Redesigning an antibody Fv against a halobacterial Fido domain-containing protein

A loop phenylalanine, surrounded by side chains from both antibody chains, marks this site on the target, a Fido domain-containing protein from Halobacteria. All structures and binding outcomes here are predicted, and none is measured.

Target sequence: MSGDIVYPSVGLVIDLHEQVVAEGDVTEPGVRSKNAVESALQYISEGFFGEVPETIHEKAVHLMRLLVAEHPFVDGNKRTALRTVVVFYMLNDYTFEYGDEVRALLHRFATTQADIDIETAVIYFRACTRRNR

Starting Fv: VH: QVQLVQSGAEVKKPGSSVKVSCKASGGTFSSRYISWVRQAPGQGLEYLGEVAPSRNFANYNKKFKGRVTITADKSTSTAYMELSSLRSEDTAVYYCARNGELSKGDSGPFDYWGQGTMVTVSS VL: DVVMTQSPLSLPVTLGQPASISCRSSQSLSPSSSSRSLNWFQQRPGQSPRRLIYKISNLDSGVPDRFSGSGSGTDFTLKISRVEAEDVGVYYCMQTSPYTATFGQGTKLEIK

Predicted complex (target, then binder):
Amino acid sequence: MSGDIVYPSVGLVIDLHEQVVAEGDVTEPGVRSKNAVESALQYISEGFFGEVPETIHEKAVHLMRLLVAEHPFVDGNKRTALRTVVVFYMLNDYTFEYGDEVRALLHRFATTQADIDIETAVIYFRACTRRNR
Amino acid sequence: QVQLVQSGAEVKKPGSSVKVSCKASGGTFSSRYISWVRQAPGQGLEYLGEVAPSRNFANYNKKFKGRVTITADKSTSTAYMELSSLRSEDTAVYYCARNGELSKGDSGPFDYWGQGTMVTVSS
Amino acid sequence: DVVMTQSPLSLPVTLGQPASISCRSSQSLSPSSSSRSLNWFQQRPGQSPRRLIYKISNLDSGVPDRFSGSGSGTDFTLKISRVEAEDVGVYYCMQTSPYTATFGQGTKLEIK
Repeated sequence: MSGDIVYPSVGLVIDLHEQVVAEGDVTEPGVRSKNAVESALQYISEGFFGEVPETIHEKAVHLMRLLVAEHPFVDGNKRTALRTVVVFYMLNDYTFEYGDEVRALLHRFATTQADIDIETAVIYFRACTRRNR
Repeated sequence: QVQLVQSGAEVKKPGSSVKVSCKASGGTFSSRYISWVRQAPGQGLEYLGEVAPSRNFANYNKKFKGRVTITADKSTSTAYMELSSLRSEDTAVYYCARNGELSKGDSGPFDYWGQGTMVTVSS
Repeated sequence: DVVMTQSPLSLPVTLGQPASISCRSSQSLSPSSSSRSLNWFQQRPGQSPRRLIYKISNLDSGVPDRFSGSGSGTDFTLKISRVEAEDVGVYYCMQTSPYTATFGQGTKLEIK
């Protein structure tokens, strides 16, 4: 299953960040750490230390978490992370139809480093996701 | 039988570089990270970094990021660790270790270890 | 960075008696679906390290069931229910976090 998943490239994530900057009226542009983007994508695809997120929903939650928590960009990390997850689902023939709860989750990823309830986030992502045809 | 066989002991001068090899056999190479850990004489263990052979992607302990380079060659099932700008404090036994892979029925870090390579840095 | 602190650093034990080694982390190692984990390794004299336990309590294949691991949060324990002569060596806990791993200082187990 994980071997069939299509992942965004580093370049795609950076392009999505540029779109976020262009759409915001006070969003400061800039890549703080390209390596943080690379490492997040590596973690969800191949893992680290013999552990890897297994389902697409687990991969999506960890992708959002790491792109928010590791601050790869000067500004717009939450919006970029959300957009990246939307594209990640789209690349795999899913539609991610999130509600207002996602903003609270993004805030928790931005401000909480330990004891994040990943399992609840995975349940939420699964409930917000439908397979396209 | 999984085996990790490392290159032989080395004696180096300060300021030079060392490159240690780790050849894997008896298991899958391309899908398993190879990690590097060192142990100074009479001291504990210290993580250096790891490489994913499938993409030759490496992740480093920030303490060593400017001096360590870790690579893999899938064609020979061999991982390499190169440490540059050597100091006397780098005198240690250097180990390679394999990580588990859930798709192969195992998990977690460092499930098999090489025999170690002594690197001595002295003038 | 997460600091791992082991106690005791030296552990003399009578053959056949239980042994217990404590490992404490400076930050919580989340117990669920987190990218953080706690593992235990044994290094016999003159040998490479050997993994005993991964993910707090999972015993590796070929490791005797007299070894067990437990704990959560910041406090973790390795137990040996009946120490045997072959158990002599240094025991290390190790945490993993997304991009690095940190070992404790080691606990030297020896027979009285």

Binder residues carry HC or LC for the heavy or light chain, and unprefixed residues are the target's. Numbering is sequential along each chain. The phenylalanine is Phe49, flanked by Phe48 and Gly50. Each design is made from, and compared with, the best so far, called the incumbent.

1. LC S30R ranks about level with the starting Fv, which remains the incumbent. The CDR-L1 serine only grazes Asp115, whereas arginine lies against it and forms a salt bridge. The charges are complementary, but the new pair brings no evident benefit.

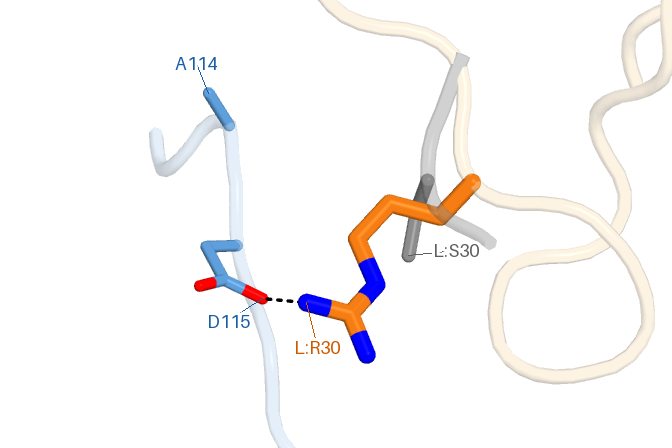
LC S30R near Ala114 and Asp115, with the old side chain gray, the new one orange and target residues blue. Dashes in these pictures mark polar contacts in a single prediction; a bond that most other predictions lack is treated as absent in the text.

2. HC G108H with LC Y99M is a far poorer predicted binder. In the incumbent, the backbone of HC Gly108 in CDR-H3 hydrogen-bonds to Gly50 and Glu51, while LC Tyr99 in CDR-L3 rests against Ser39, Phe48 and Glu70. The variant cannot be placed reliably. Losing either glycine's backbone freedom or tyrosine's broad ring could be responsible.

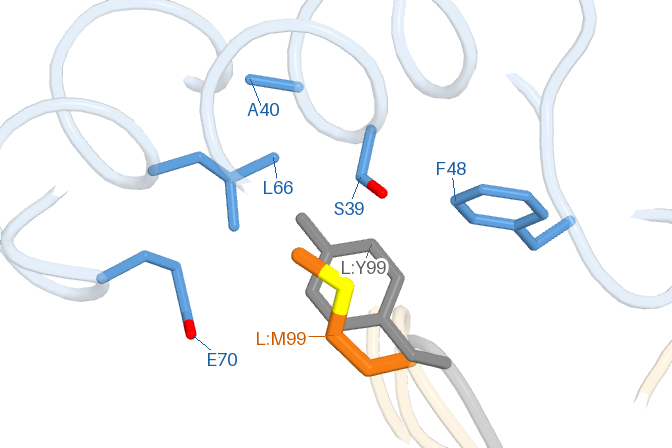
LC Y99M with Ser39, Phe48, Leu66 and Glu70.

3. HC R55N/S107E with LC Y99T ranks lower than the incumbent. HC position 55 trades a salt bridge with Glu46 for a hydrogen bond to Gln42. HC Glu107 loses serine's bond to Glu51, perhaps through charge repulsion, and the short LC Thr99 hardly reaches Glu70. The HC Ser54 bond to Glu46 and HC Gly108 bond to Gly50 also disappear. No single replacement can be blamed.

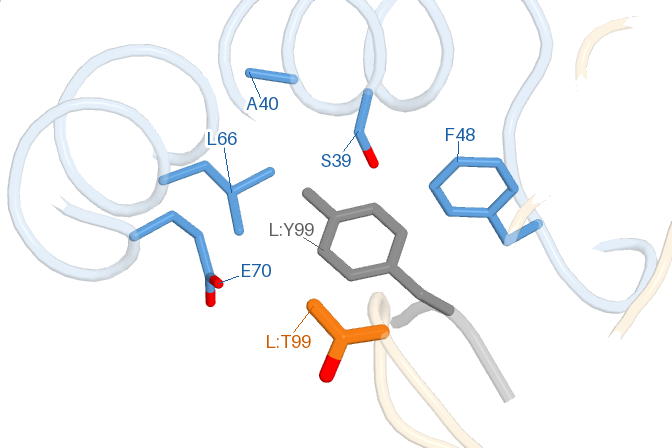
LC Y99T beside Ser39, Phe48, Leu66 and Glu70.

4. LC S33F/S97I/T100M is less likely to bind, by the model. The original residues make only glancing contact, LC Ser33 in CDR-L1 with Ile118, and LC Ser97 and LC Thr100 in CDR-L3 with Phe49. Bulkier hydrophobic groups may crowd these loops, but the modelled complex is too uncertain to show it.

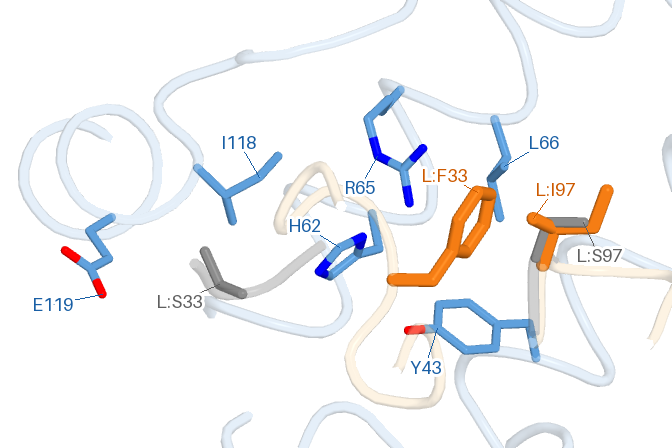
LC S33F/S97I laid onto the incumbent's pose, near Tyr43, Leu66 and Ile118.

5. HC S107R gives a poorer predicted binder. This CDR-H3 serine hydrogen-bonds to Glu51, while arginine instead forms a salt bridge with Glu54. The short bond to Glu51 may be worth more than an ion pair made by a long, flexible side chain.

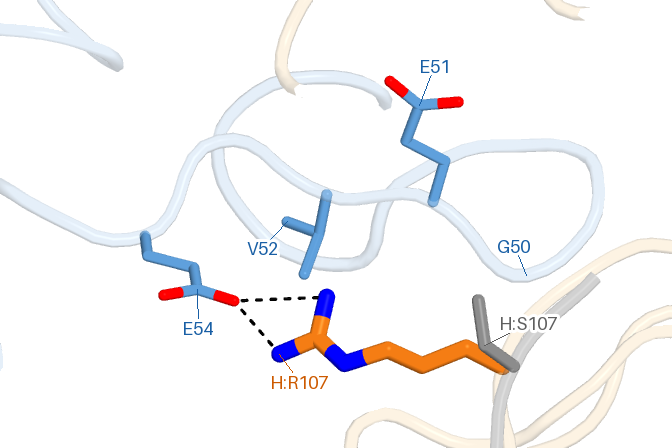
HC S107R with Gly50, Glu51, Val52 and Glu54.

6. HC Y33F/G108R with LC S28M ranks far lower. HC Tyr33 in CDR-H1 hydrogen-bonds to Gln42 and the Gly47 backbone, and phenylalanine lacks its hydroxyl. Arginine replaces the glycine that bonds to Gly50 and Glu51, while LC Ser28 in CDR-L1 only brushes Asp115. With no dependable structure for the variant, the HC replacements are plausible causes but remain unseparated.

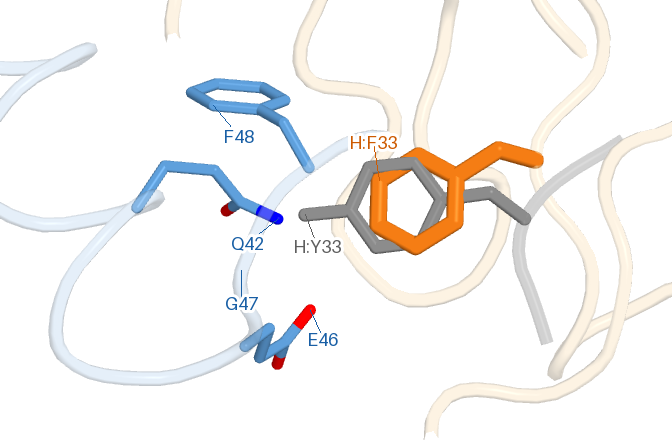
HC Y33F beside Gln42, Glu46, Gly47 and Phe48.

7. HC R55N is a better predicted binder and becomes the incumbent. In CDR-H2, arginine's salt bridge with Glu46 gives way to asparagine's hydrogen bond with Gln42. A compact amide appears to suit this face of the target helix. The decline in design 3 therefore probably arises from one or both of its other replacements.

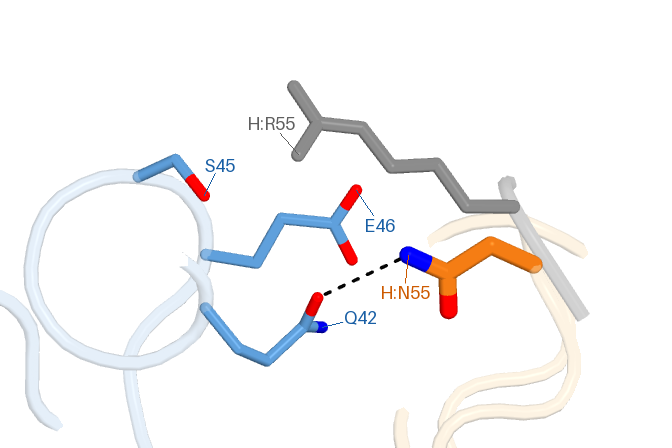
HC R55N with Gln42, Ser45 and Glu46.

8. By the model, HC F57L/F110M with LC S28D is far less likely to bind. HC Leu57 in CDR-H2 keeps phenylalanine's contacts with Glu38, Ser39 and Gln42 but loses Phe48. HC Met110 in CDR-H3 only skims Phe49, where the ring sat closely. LC Asp28 loses the hydrogen bond that serine now makes to Asp115 and brings like charges together. Reduced aromatic packing and repulsion may both contribute.

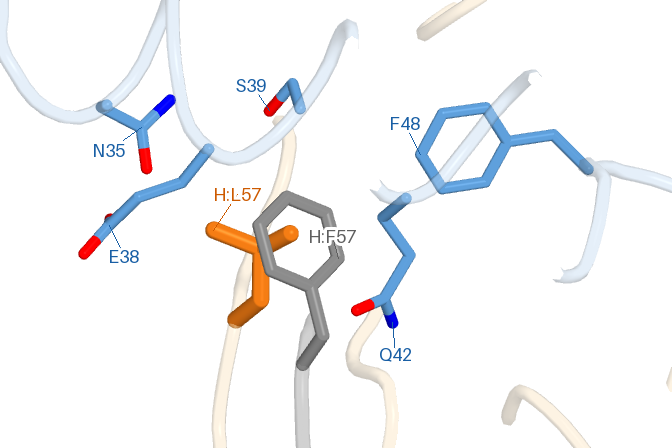
HC F57L among Glu38, Ser39, Gln42 and Phe48.

9. HC Y33N with LC T96M/A101N makes a much poorer predicted binder. Asparagine may be too short to reproduce tyrosine's bonds to Gln42 and Gly47. LC Thr96 and LC Ala101 in CDR-L3 both line the space around Phe49, which larger residues could obstruct. These ideas rest on the incumbent, since the variant's placement is unreliable.

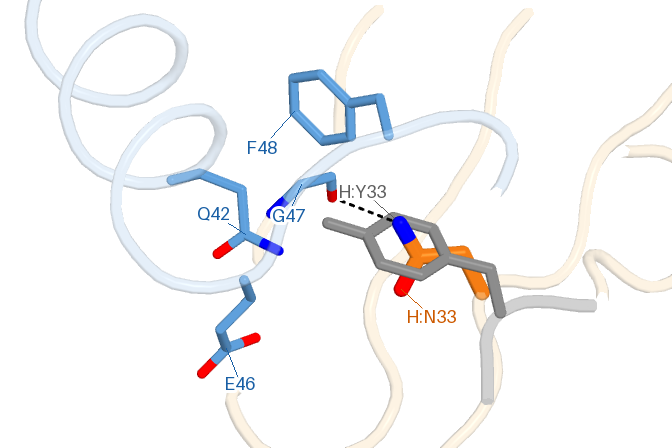
HC Y33N near Gln42, Glu46, Gly47 and Phe48.

10. HC N55A with LC S32H ranks much lower. Alanine cannot make asparagine's side-chain bond to Gln42, and histidine adds bulk where the CDR-L1 serine lightly meets Ile118 and Glu119. The lost bond is a reasonable suspect, but no trustworthy complex emerges and neither replacement is isolated.

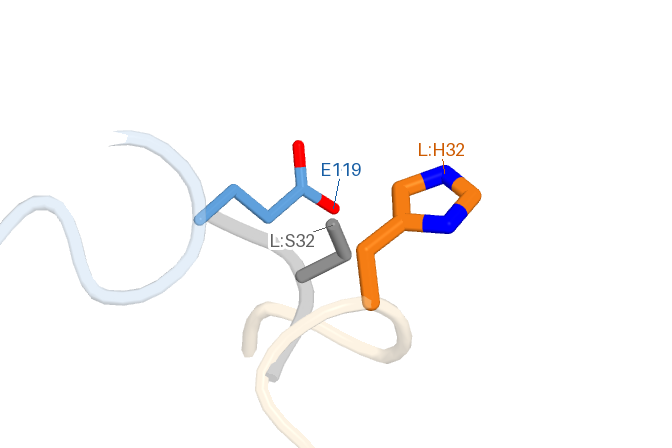
LC S32H beside Glu119.

11. HC N99S is less likely to bind, by the model, and the incumbent stands. Both asparagine and serine contact Phe49 from CDR-H3. Elsewhere, HC Ser54 loses its bond to Glu46, HC Leu102 leaves Glu54, and HC Gly108 loses its bond to Gly50. The smaller residue may shift how the loops settle.

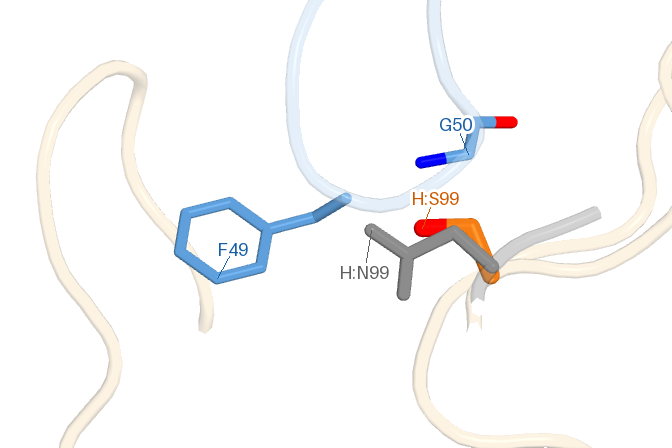
HC N99S with Phe49 and Gly50.

12. HC Y33Q/N99S ranks higher, and both replacements are carried forward. HC Gln33 gives up tyrosine's bond to Gln42 and its ring packing, but hydrogen-bonds to the backbone of Glu46, Gly47 and Gly50. HC Ser99 still meets Phe49, while HC Glu50 gains contact with Phe48 and LC Pro98 with Tyr43. Comparison with design 11 credits glutamine, at least alongside HC Ser99, perhaps because its flexible amide can follow the target loop.

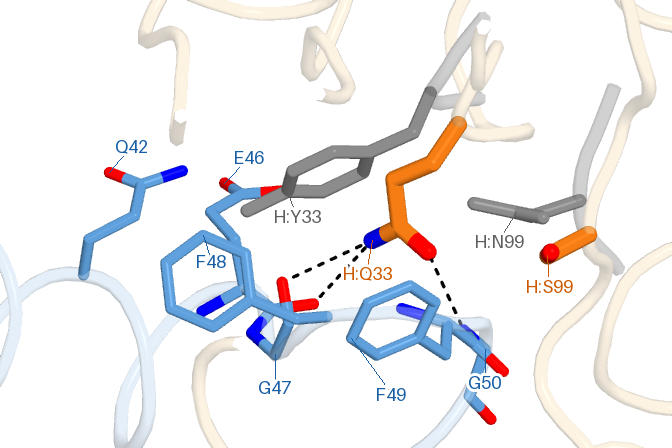
HC Y33Q/N99S with Gln42 and the stretch from Glu46 to Gly50.

13. HC A52L/S54K with LC S30R is more likely to bind, by the model, and becomes the incumbent. In CDR-H2, HC Leu52 lies against Glu46, whereas alanine scarcely reaches Gln42. HC Lys54 replaces serine's hydrogen bond to Glu46 with packing and a salt bridge. LC Arg30 bonds to the Ile116 backbone and rests on Asp117, where serine has no persistent partner. Longer reach and positive charge plausibly suit these acidic patches, though the credit belongs to the set.

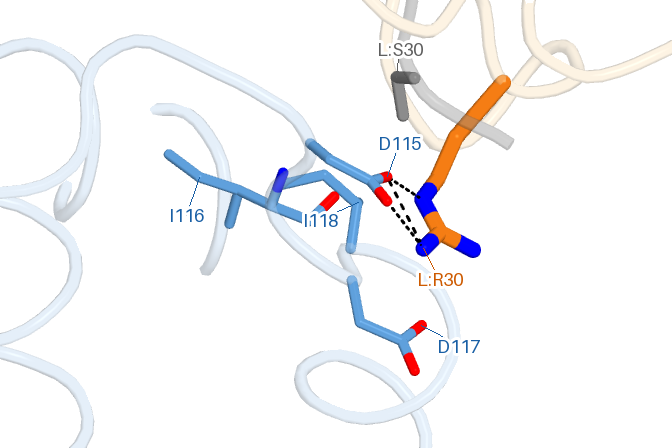
LC S30R beside Asp115, Ile116, Asp117 and Ile118.

14. HC F110I with LC S28K/S37V is a far poorer predicted binder. HC Ile110 still contacts Phe49, but without an aromatic face. In CDR-L1, LC Lys28 touches Asp115 more faintly than serine does despite its opposite charge, and LC Val37 lacks the hydroxyl that bonds to Glu51. HC Glu50 also loses its packing against Phe49, and HC Gly108 its bond to Gly50, suggesting a disturbed fit around the loop.

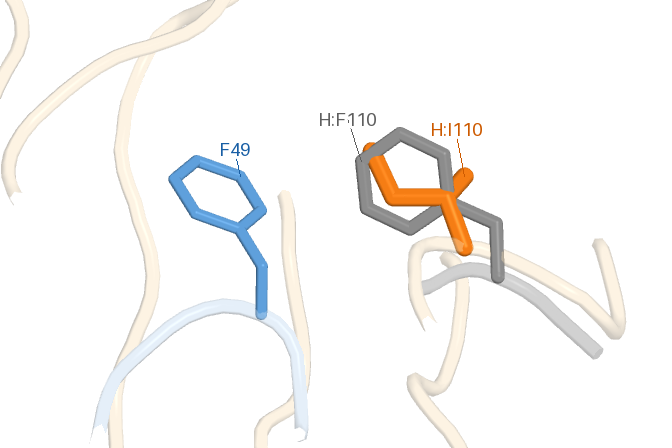
HC F110I next to Phe49.

15. HC G100R/P109G with LC T100D ranks lower and is not kept. In CDR-H3, HC Arg100 finds no lasting partner where glycine grazes Gly50. HC Gly109 exchanges proline's packing against Phe49 for a backbone hydrogen bond to it. LC Asp100, like threonine, only brushes Phe49. Losing proline's rigidity and nonpolar surface may matter, as may the added charges.

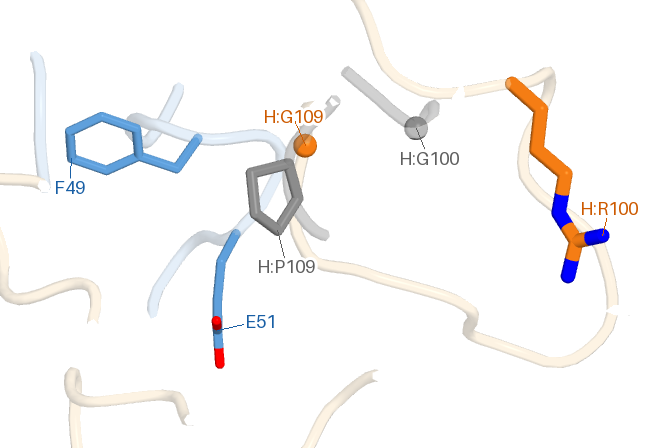
HC G100R/P109G with Phe49 and Glu51.

The overall best is design 13, which carries HC Y33Q/A52L/S54K/R55N/N99S and LC S30R. It ranks far higher than the start, and its interface is predicted with confidence.

Final Fv: VH: QVQLVQSGAEVKKPGSSVKVSCKASGGTFSSRQISWVRQAPGQGLEYLGEVLPKNNFANYNKKFKGRVTITADKSTSTAYMELSSLRSEDTAVYYCARSGELSKGDSGPFDYWGQGTMVTVSS VL: DVVMTQSPLSLPVTLGQPASISCRSSQSLRPSSSSRSLNWFQQRPGQSPRRLIYKISNLDSGVPDRFSGSGSGTDFTLKISRVEAEDVGVYYCMQTSPYTATFGQGTKLEIK

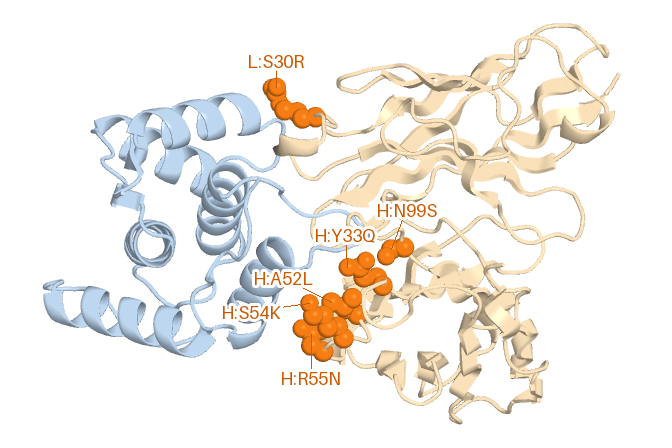
The final complex, with the target pale blue, the binder pale orange and side chains that differ from the start as orange spheres.

The predictions favor a binder that encloses Phe48 and Phe49. Aromatic HC Phe57 and LC Tyr99 cover Phe48 and the neighboring helix, while HC Tyr47, HC Glu50, HC Pro109, HC Phe110 and the small LC Thr96 and LC Ala101 surround Phe49. Around this core they favor well-placed polar groups: HC Gln33, alongside HC Ser99, and HC Gly108 for the target loop's backbone, HC Asn55 for Gln42, and LC Ser37 for Glu51. HC Leu52 and HC Lys54 at Glu46 are favored as a set with LC Arg30 near Asp117.

They disfavor removing the aromatic rings at HC 57, HC 110 and LC 99, enlarging the small residues around Phe49, and replacing HC Gly108 or HC Pro109, although this evidence comes from combined replacements. Salt bridges alone are a poor guide on this acidic surface: adding one at LC 30 leaves the ranking about level, adding one at HC 107 lowers it, and exchanging one for a hydrogen bond at HC 55 raises it.